Q: What is the target, and where is the site?

A: It is a DUF4363 domain-containing protein from Bacillales, possibly just one domain. The site spans helices, a loop and the chain's end. All structures and binding changes here are computed predictions, not measurements.

Q: Here is the target: MVKRISLMLLAFIVLSGCSTGSKEFKVQMNAIEQQLISEDWEALSPQLNTLVEAYDKNKWKIQLLGDEGEYERLYESINRLRAAVDSKDAESASLELATLKTIVQDIYSL

And the starting minibinder: SAAAMRRILIQEMRAVVEAADDDPELRREMVEALKERVEEMMQQGSPSEQRVLQEMIRRFERVLSN

Here is the predicted structure of the unmutated complex.
């Protein structure tokens, strides 16, 4: 049973080719980046809620794929981004978004 | 080698993410199976390989404690 599951896992790795765990974060981070460029503060707030929901849904994947503490650093970075957006501080928000991208890249070996 | 072992285990963990994305029961079963396999590998690894395996066990334990 376990050996058959492991063989099926190997086959899926070959077929997938790319990590699917990072796609949801990339979509949300790209949307936030565009909204920051446009300074669309009204769209940013619900977009950040969507990012937090993506974090909560995917925490187990980050715990599995990331090294010790990376999921905590990701959570902290999301909270700092939220604070910057709440304050309408575009410079701080852009800096924190860059930090978020780096953390996600490190976790998923992008 | 330790580096090769790490790469293989990371690939298997990525397969778990793909296969069990929306299935918490399957997720638990697959992570538990990986943990059991890694624990068996600990019995025969070099010190550097054992450090990689211990890191993987810590990751599995964190996921399973959720």
């Amino acid at each position: 049973m376990v050996k058959r599951i492991s063989l099926m896992l190997l086959a899926f790795i070959v077929l997938s080719g790319c990590s699917t765990g990072s796609k949801e974060f990339k979509v949300q981070m790209n949307a936030i980046e565009q909204q920051l460029i446009s300074e669309d503060w009204e769209a940013l707030s619900p977009q950040l809620n969507t990012l937090v929901e993506a974090y909560d849904k995917n925490k187990w994947k980050i715990q599995l794929l990331g090294d010790e503490g990376e999921y905590e650093r990701l959570y902290e970075s999301i909270n700092r981004l939220r604070a910057a957006v709440d304050s309408k501080d575009a410079e701080s928000a852009s800096l924190e978004l860059a930090t978020l991208k780096t953390i996600v890249q490190d976790i998923y070996s992008l | 080698s330790a580096a090769a072992m790490r790469r293989i285990l990371i690939q298997e963990m990525r397969a778990v993410v793909e296969a069990a994305d929306d299935d918490p029961e399957l997720r638990r079963e697959m992570v538990e199976a990986l943990k059991e396999r890694v624990e068996e590998m600990m019995q025969q690894g070099s010190p550097s390989e054992q450090r990689v395996l211990q890191e993987m066990i810590r990751r599995f334990e964190r996921v399973l404690s959720n």

How do they meet?

A: The binder's first and third helices lie against the target's Trp60, Leu64 and Leu65, with polar contacts around them. Each design makes swaps in the running best, initially this binder. Swapped residues are always the binder's, and their partners are the target's.

Q: Binder Arg14 hydrogen-bonds to Ser109 and the Tyr108 backbone, while Val17 touches Trp60, Lys61 and Leu65. How do R14F and V17E look for binding?

A: Poor; predicted binding deteriorates sharply, and no reliable pose emerges. Burying glutamate in a greasy patch is a plausible cause, though the swaps aren't separated.

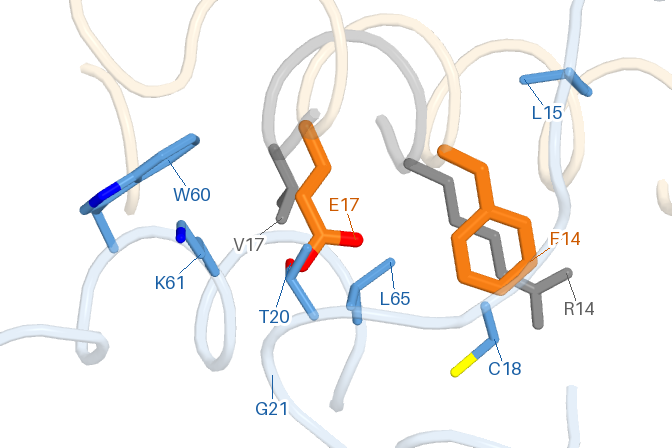
R14F and V17E near target Trp60, Lys61 and Leu65, with old side chains gray, new ones orange and target residues blue. Throughout, dashed lines are the polar contacts of just the one model drawn; a bond that most other predictions lack is treated as absent in the text.

Q: Glu18 hydrogen-bonds to Thr20. Tighter or looser after E18D?

A: Neither, really, in the prediction. The shorter aspartate only grazes Gly17, Cys18 and Ser19, so that bond seems dispensable.

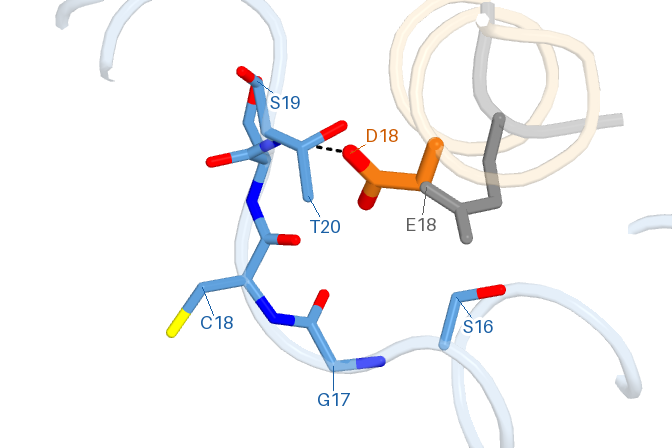
E18D beside target Ser16 through Thr20.

Q: Say we engineered V17L and E18A, at the residues touching Trp60, Lys61, Leu65 and Thr20. Gain, loss, or no real change?

A: A large predicted loss, with no convincing placement. Leucine branches differently from valine and may fit badly, but alanine could contribute.

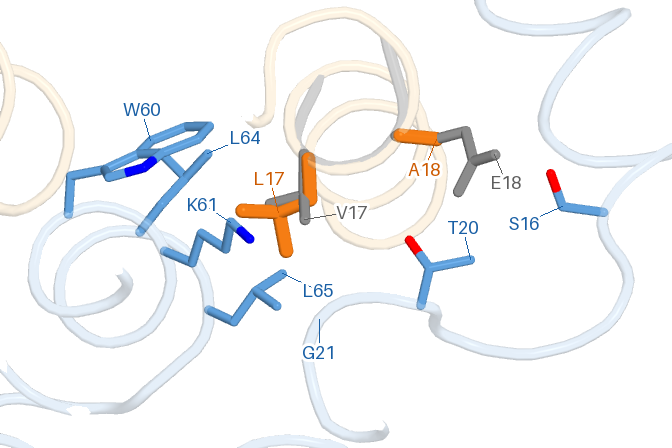
V17L and E18A laid onto the earlier pose, near target Thr20, Trp60 and Leu65.

Q: Arg59, in the third helix, hydrogen-bonds to the backbone of Leu64, Leu65 and Gly66. How does R59Y look?

A: Poor; binding is predicted to fall steeply, and the pose becomes uncertain. A rigid ring probably cannot reach those backbone oxygens as arginine does.

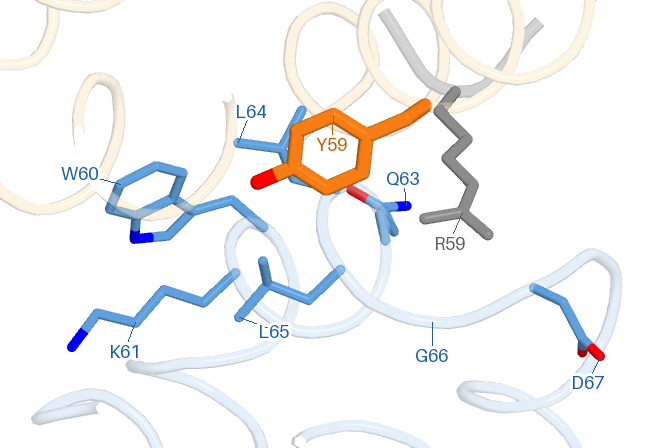
R59Y laid onto the earlier pose, near target Leu64 through Asp67.

Q: Tighter or looser with R59M at that same backbone contact?

A: Much looser, by prediction, again without a dependable pose. Methionine is long and flexible but donates no hydrogen bonds, suggesting that reach alone is insufficient.

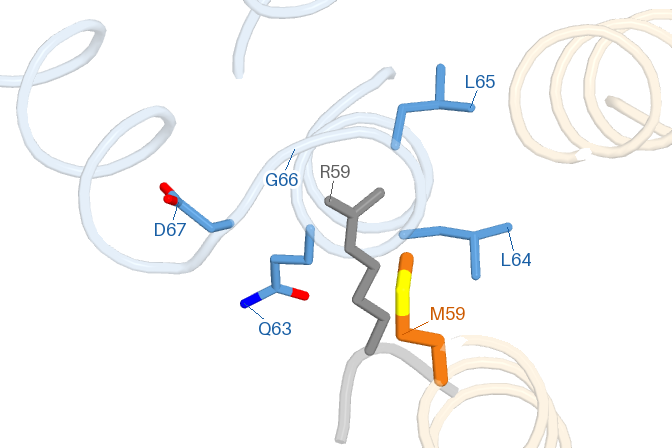
R59M beside target Gln63 through Asp67.

Q: Phe60 touches Leu64, and the terminal Asn66 hydrogen-bonds to Gln63. Gain or loss from F60Y with N66L?

A: No real predicted change. Tyrosine keeps the Leu64 contact, and leucine rests against Lys59, Trp60 and Gln63. Binder Arg62 leaves Glu68 and bonds to the Gln63 and Gly66 backbone. These exchanges may cancel.

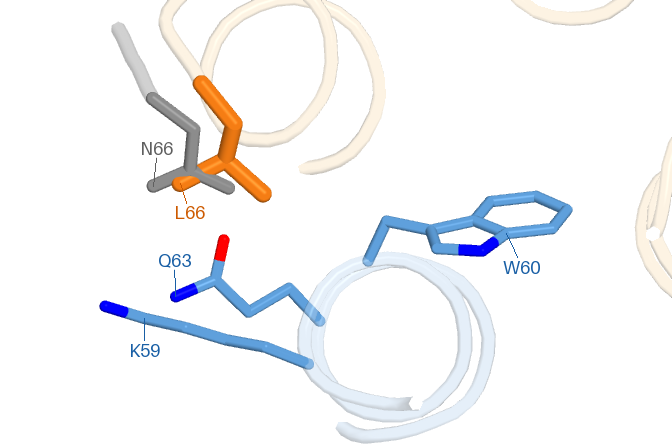
N66L near target Lys59, Trp60 and Gln63.

Q: Met13 and Val16 both lean on Leu64. How do M13R and V16M look?

A: Poor; expected binding drops heavily, with no trustworthy pose. Added charge or bulk may spoil the cover around Leu64.

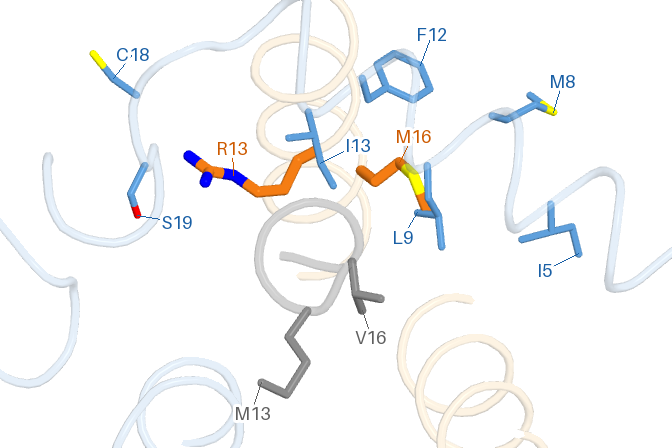
M13R and V16M laid onto the earlier pose, near target Leu9, Phe12 and Ile13.

Q: Val63 nestles among Trp60, Gln63 and Leu64. Tighter or looser after V63R?

A: Far looser in the model, which cannot settle on a pose. Arginine is probably too large and polar for this spot.

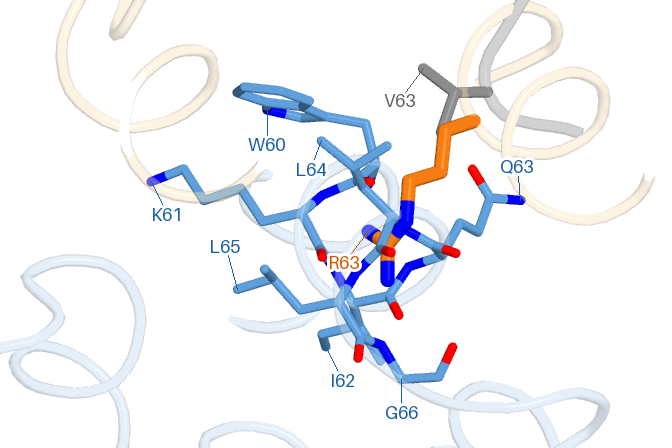
V63R laid onto the earlier pose, near target Trp60, Gln63 and Leu64.

Q: Ala33, in the second helix, has no lasting target contact. Say we engineered A33K: gain or loss?

A: No real change is predicted. Lysine finds no steady partner either, presumably staying outside the interface.

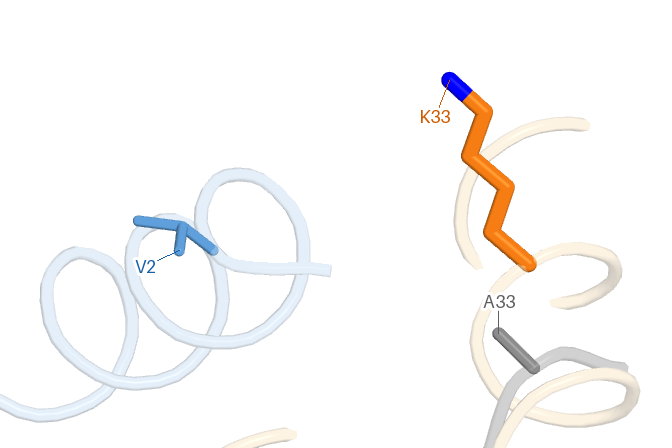
A33K with target Val2.

Q: Arg14 bonds to Tyr108 and Ser109, and Asp21 forms a salt bridge with Lys61. How do R14K and D21E look?

A: Unremarkable, with predicted binding unchanged. Lysine merely brushes Leu65, while glutamate keeps the salt bridge. Arginine's hydrogen bonds appear expendable.

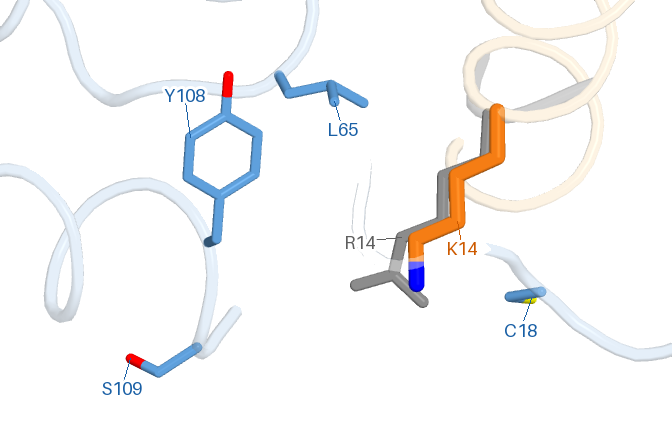
R14K near target Leu65, Tyr108 and Ser109.

Q: Arg58 skims Glu68, and Arg59 holds the Leu64 to Gly66 backbone. Tighter or looser after R58H and R59N?

A: Looser, the model says, with the placement in doubt. Asparagine can donate hydrogen bonds but is probably too short, and histidine may share the blame.

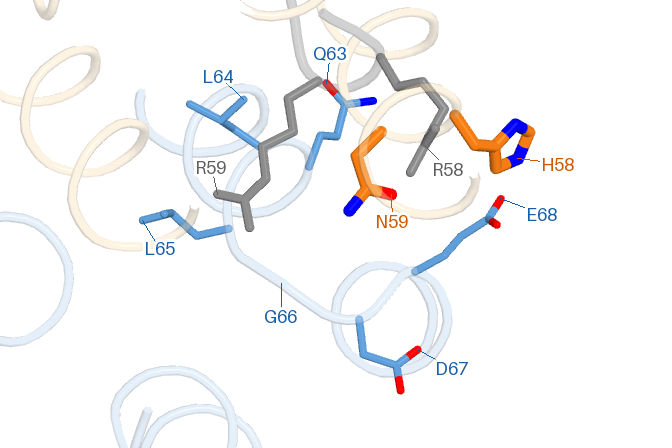
R58H and R59N beside target Gln63 through Glu68.

Q: Say we engineered R59K at that backbone contact. Gain, loss, or no real change?

A: No real change in predicted binding. Lysine bonds to the Leu64 and Gly66 backbone and lies against Leu64. The position seems to need a long, positively charged donor.

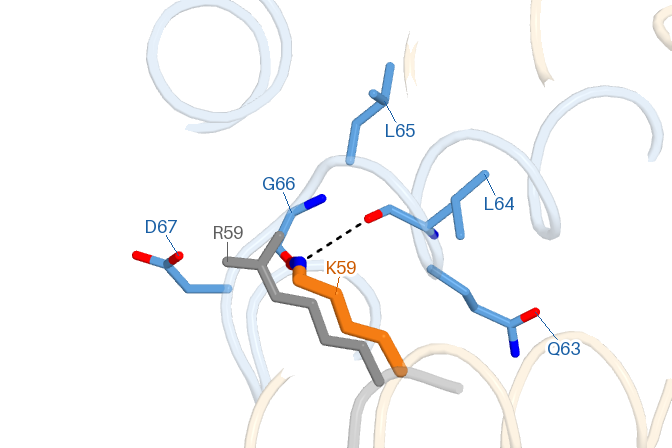
R59K beside target Gln63 through Asp67.

Q: Arg58 only skims Glu68, while Asn66 bonds to Gln63. How do R58Q and N66A look?

A: Poor; predicted binding deteriorates, and no clear pose appears. These modest contacts don't readily explain the loss.

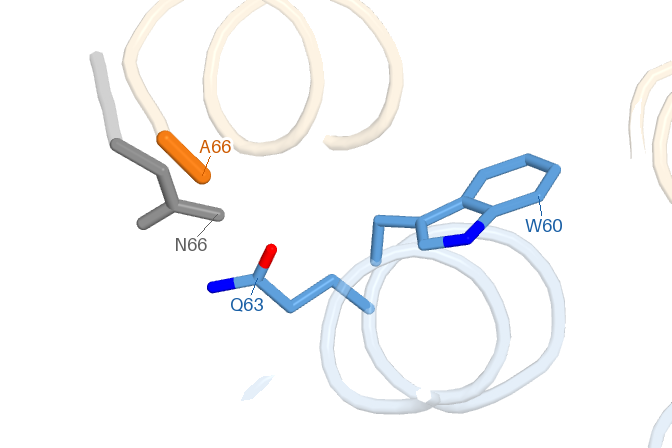
N66A near target Trp60 and Gln63.

Q: Ile8 has no steady target contact, and Arg27 lies against Trp60. Tighter or looser after I8T and R27I?

A: Tighter, by prediction, and this becomes the running best. Thr8 stays clear of the target, while Ile27 touches Trp60. Binder Asp22 gains a hydrogen bond to Trp60 and takes over the Lys61 salt bridge from Asp21. A nonpolar neighbor may suit the tryptophan, but neither swap is isolated.

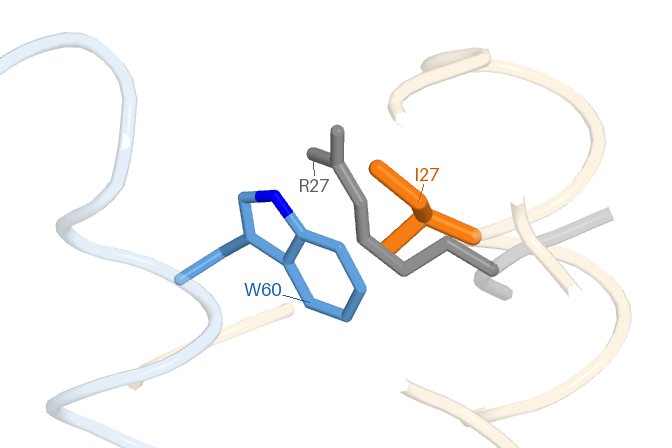
R27I beside target Trp60.

Q: Arg14 now bonds to the Ser109 backbone, and Val17 touches Thr20, Trp60, Lys61 and Leu65. Gain or loss from R14F with V17I?

A: A predicted gain, and both are carried forward. Phenylalanine meets Thr20, Leu65 and Leu110, and isoleucine keeps valine's partners, though binder Val16 loses Leu64. Together they probably fill the greasy surface better. This also points to glutamate as the trouble when R14F came with V17E.

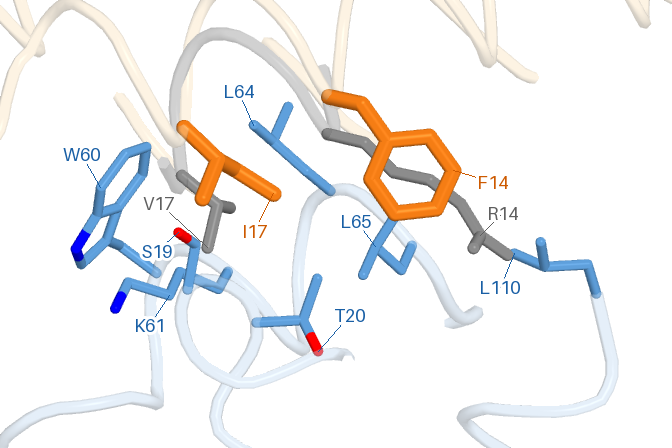
R14F and V17I near target Thr20, Trp60, Leu65 and Leu110.

Q: Ile10 touches Leu110, the target's last residue. How does I10K look?

A: Promising: predicted binding improves, giving a new running best. Lysine hydrogen-bonds to the backbone of Leu65, Ile107 and Ser109 and still touches Leu110. Binder Gln11 also reaches Leu110, Phe14 reaches Tyr108, and Ile17 reaches Leu64. The amine likely satisfies exposed backbone oxygens, which isoleucine cannot do.

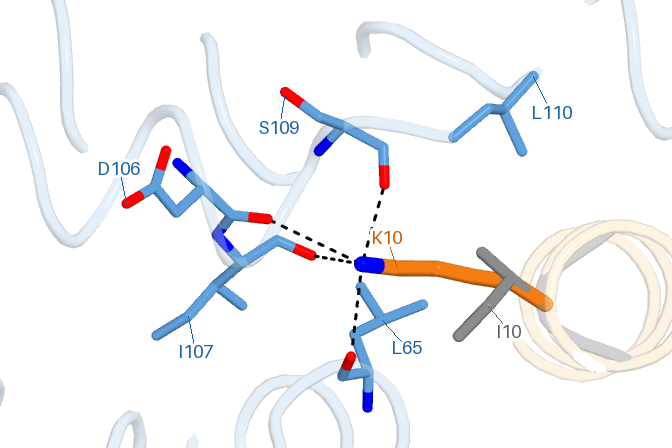
I10K near target Leu65, Ile107, Ser109 and Leu110, with the old binder laid onto the new pose.

Q: Asp22, in a loop, bonds to Trp60 and pairs with Lys61. Tighter or looser after D22G?

A: Looser, as modelled. Glycine hardly reaches Trp60, and binder Val63 loses that contact too. Removing the carboxylate likely costs an anchor and may loosen the loop.

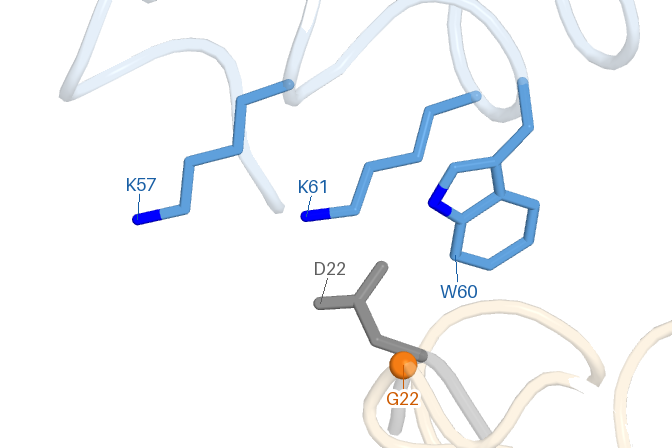
D22G near target Lys57, Trp60 and Lys61.

Q: Gln11 touches Leu110, and Glu55 sits near the like-charged Asp67. Say we engineered Q11R and E55K: gain or loss?

A: No real change is expected. Arginine keeps the Leu110 contact, and lysine finds no steady partner. The apparent repulsion may have cost little.

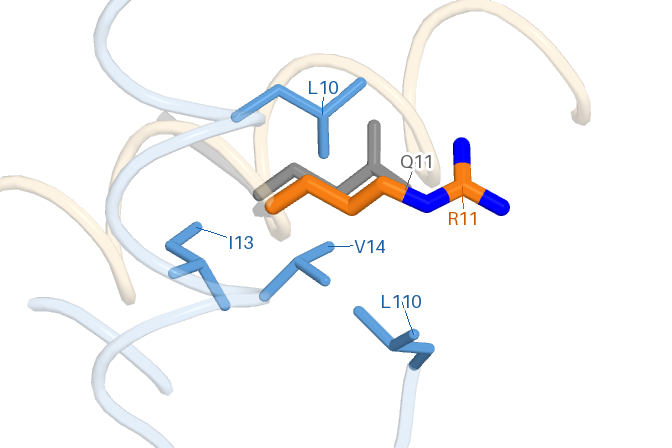
Q11R near target Ile13, Val14 and Leu110.

Q: Ile27 touches Trp60, and Asn66 bonds to Gln63. How do I27T and N66L look?

A: Poor; predicted binding deteriorates. Both new residues touch Trp60, but binder Asp22 loses its hydrogen bond there, Val63 loses contact with it, and Arg58 loses a salt bridge to Glu68. N66L was tolerated alongside F60Y, so the smaller, more polar threonine is the likelier cause, though unproven.

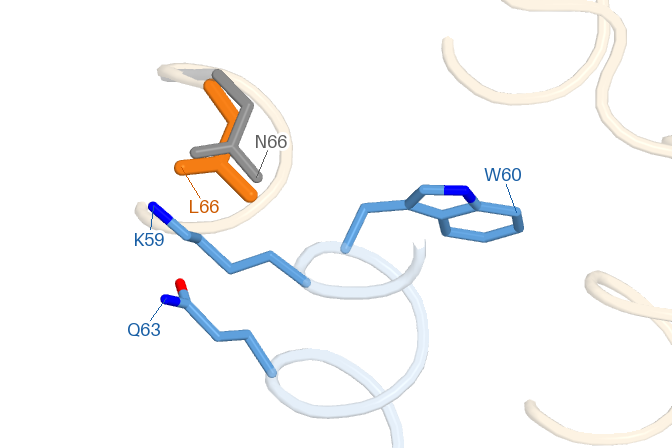
N66L beside target Lys59, Trp60 and Gln63.

Q: Which design is best overall?

A: The one carrying I8T, R27I, R14F, V17I and I10K. It is predicted to bind far better than the start, with a confidently modelled interface.

Its sequence is: SAAAMRRTLKQEMFAVIEAADDDPELIREMVEALKERVEEMMQQGSPSEQRVLQEMIRRFERVLSN

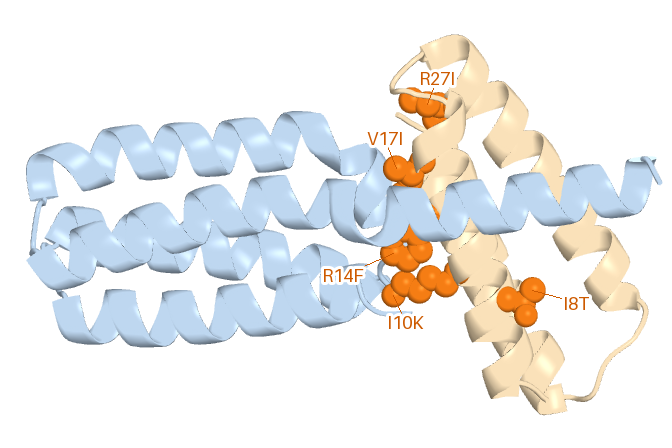
The final complex, with the target pale blue, the binder pale orange and side chains changed from the start as orange spheres.

Q: What does this target want from a binder?

A: The predictions favor nonpolar cover over the target's Trp60, Leu64 and Leu65, supplied by binder Met13, Phe14, Ile17, Ile27, Phe60 and Val63. Position 17 seems to suit valine or isoleucine, and position 63 a compact hydrophobe.

Around that core, they favor long, positive donors aimed at the target's backbone: lysine at binder position 10, and arginine or lysine at 59. Binder Asp22 adds an acidic anchor to the target's Trp60 and Lys61. Binder positions 11, 33 and 55 look permissive.

They disfavor charge at binder positions 13, 17 and 63, uncharged side chains at 59, and glycine at 22. Leucine at 17, threonine at 27 and replacing Arg58 also warrant caution, though each appears only in paired swaps.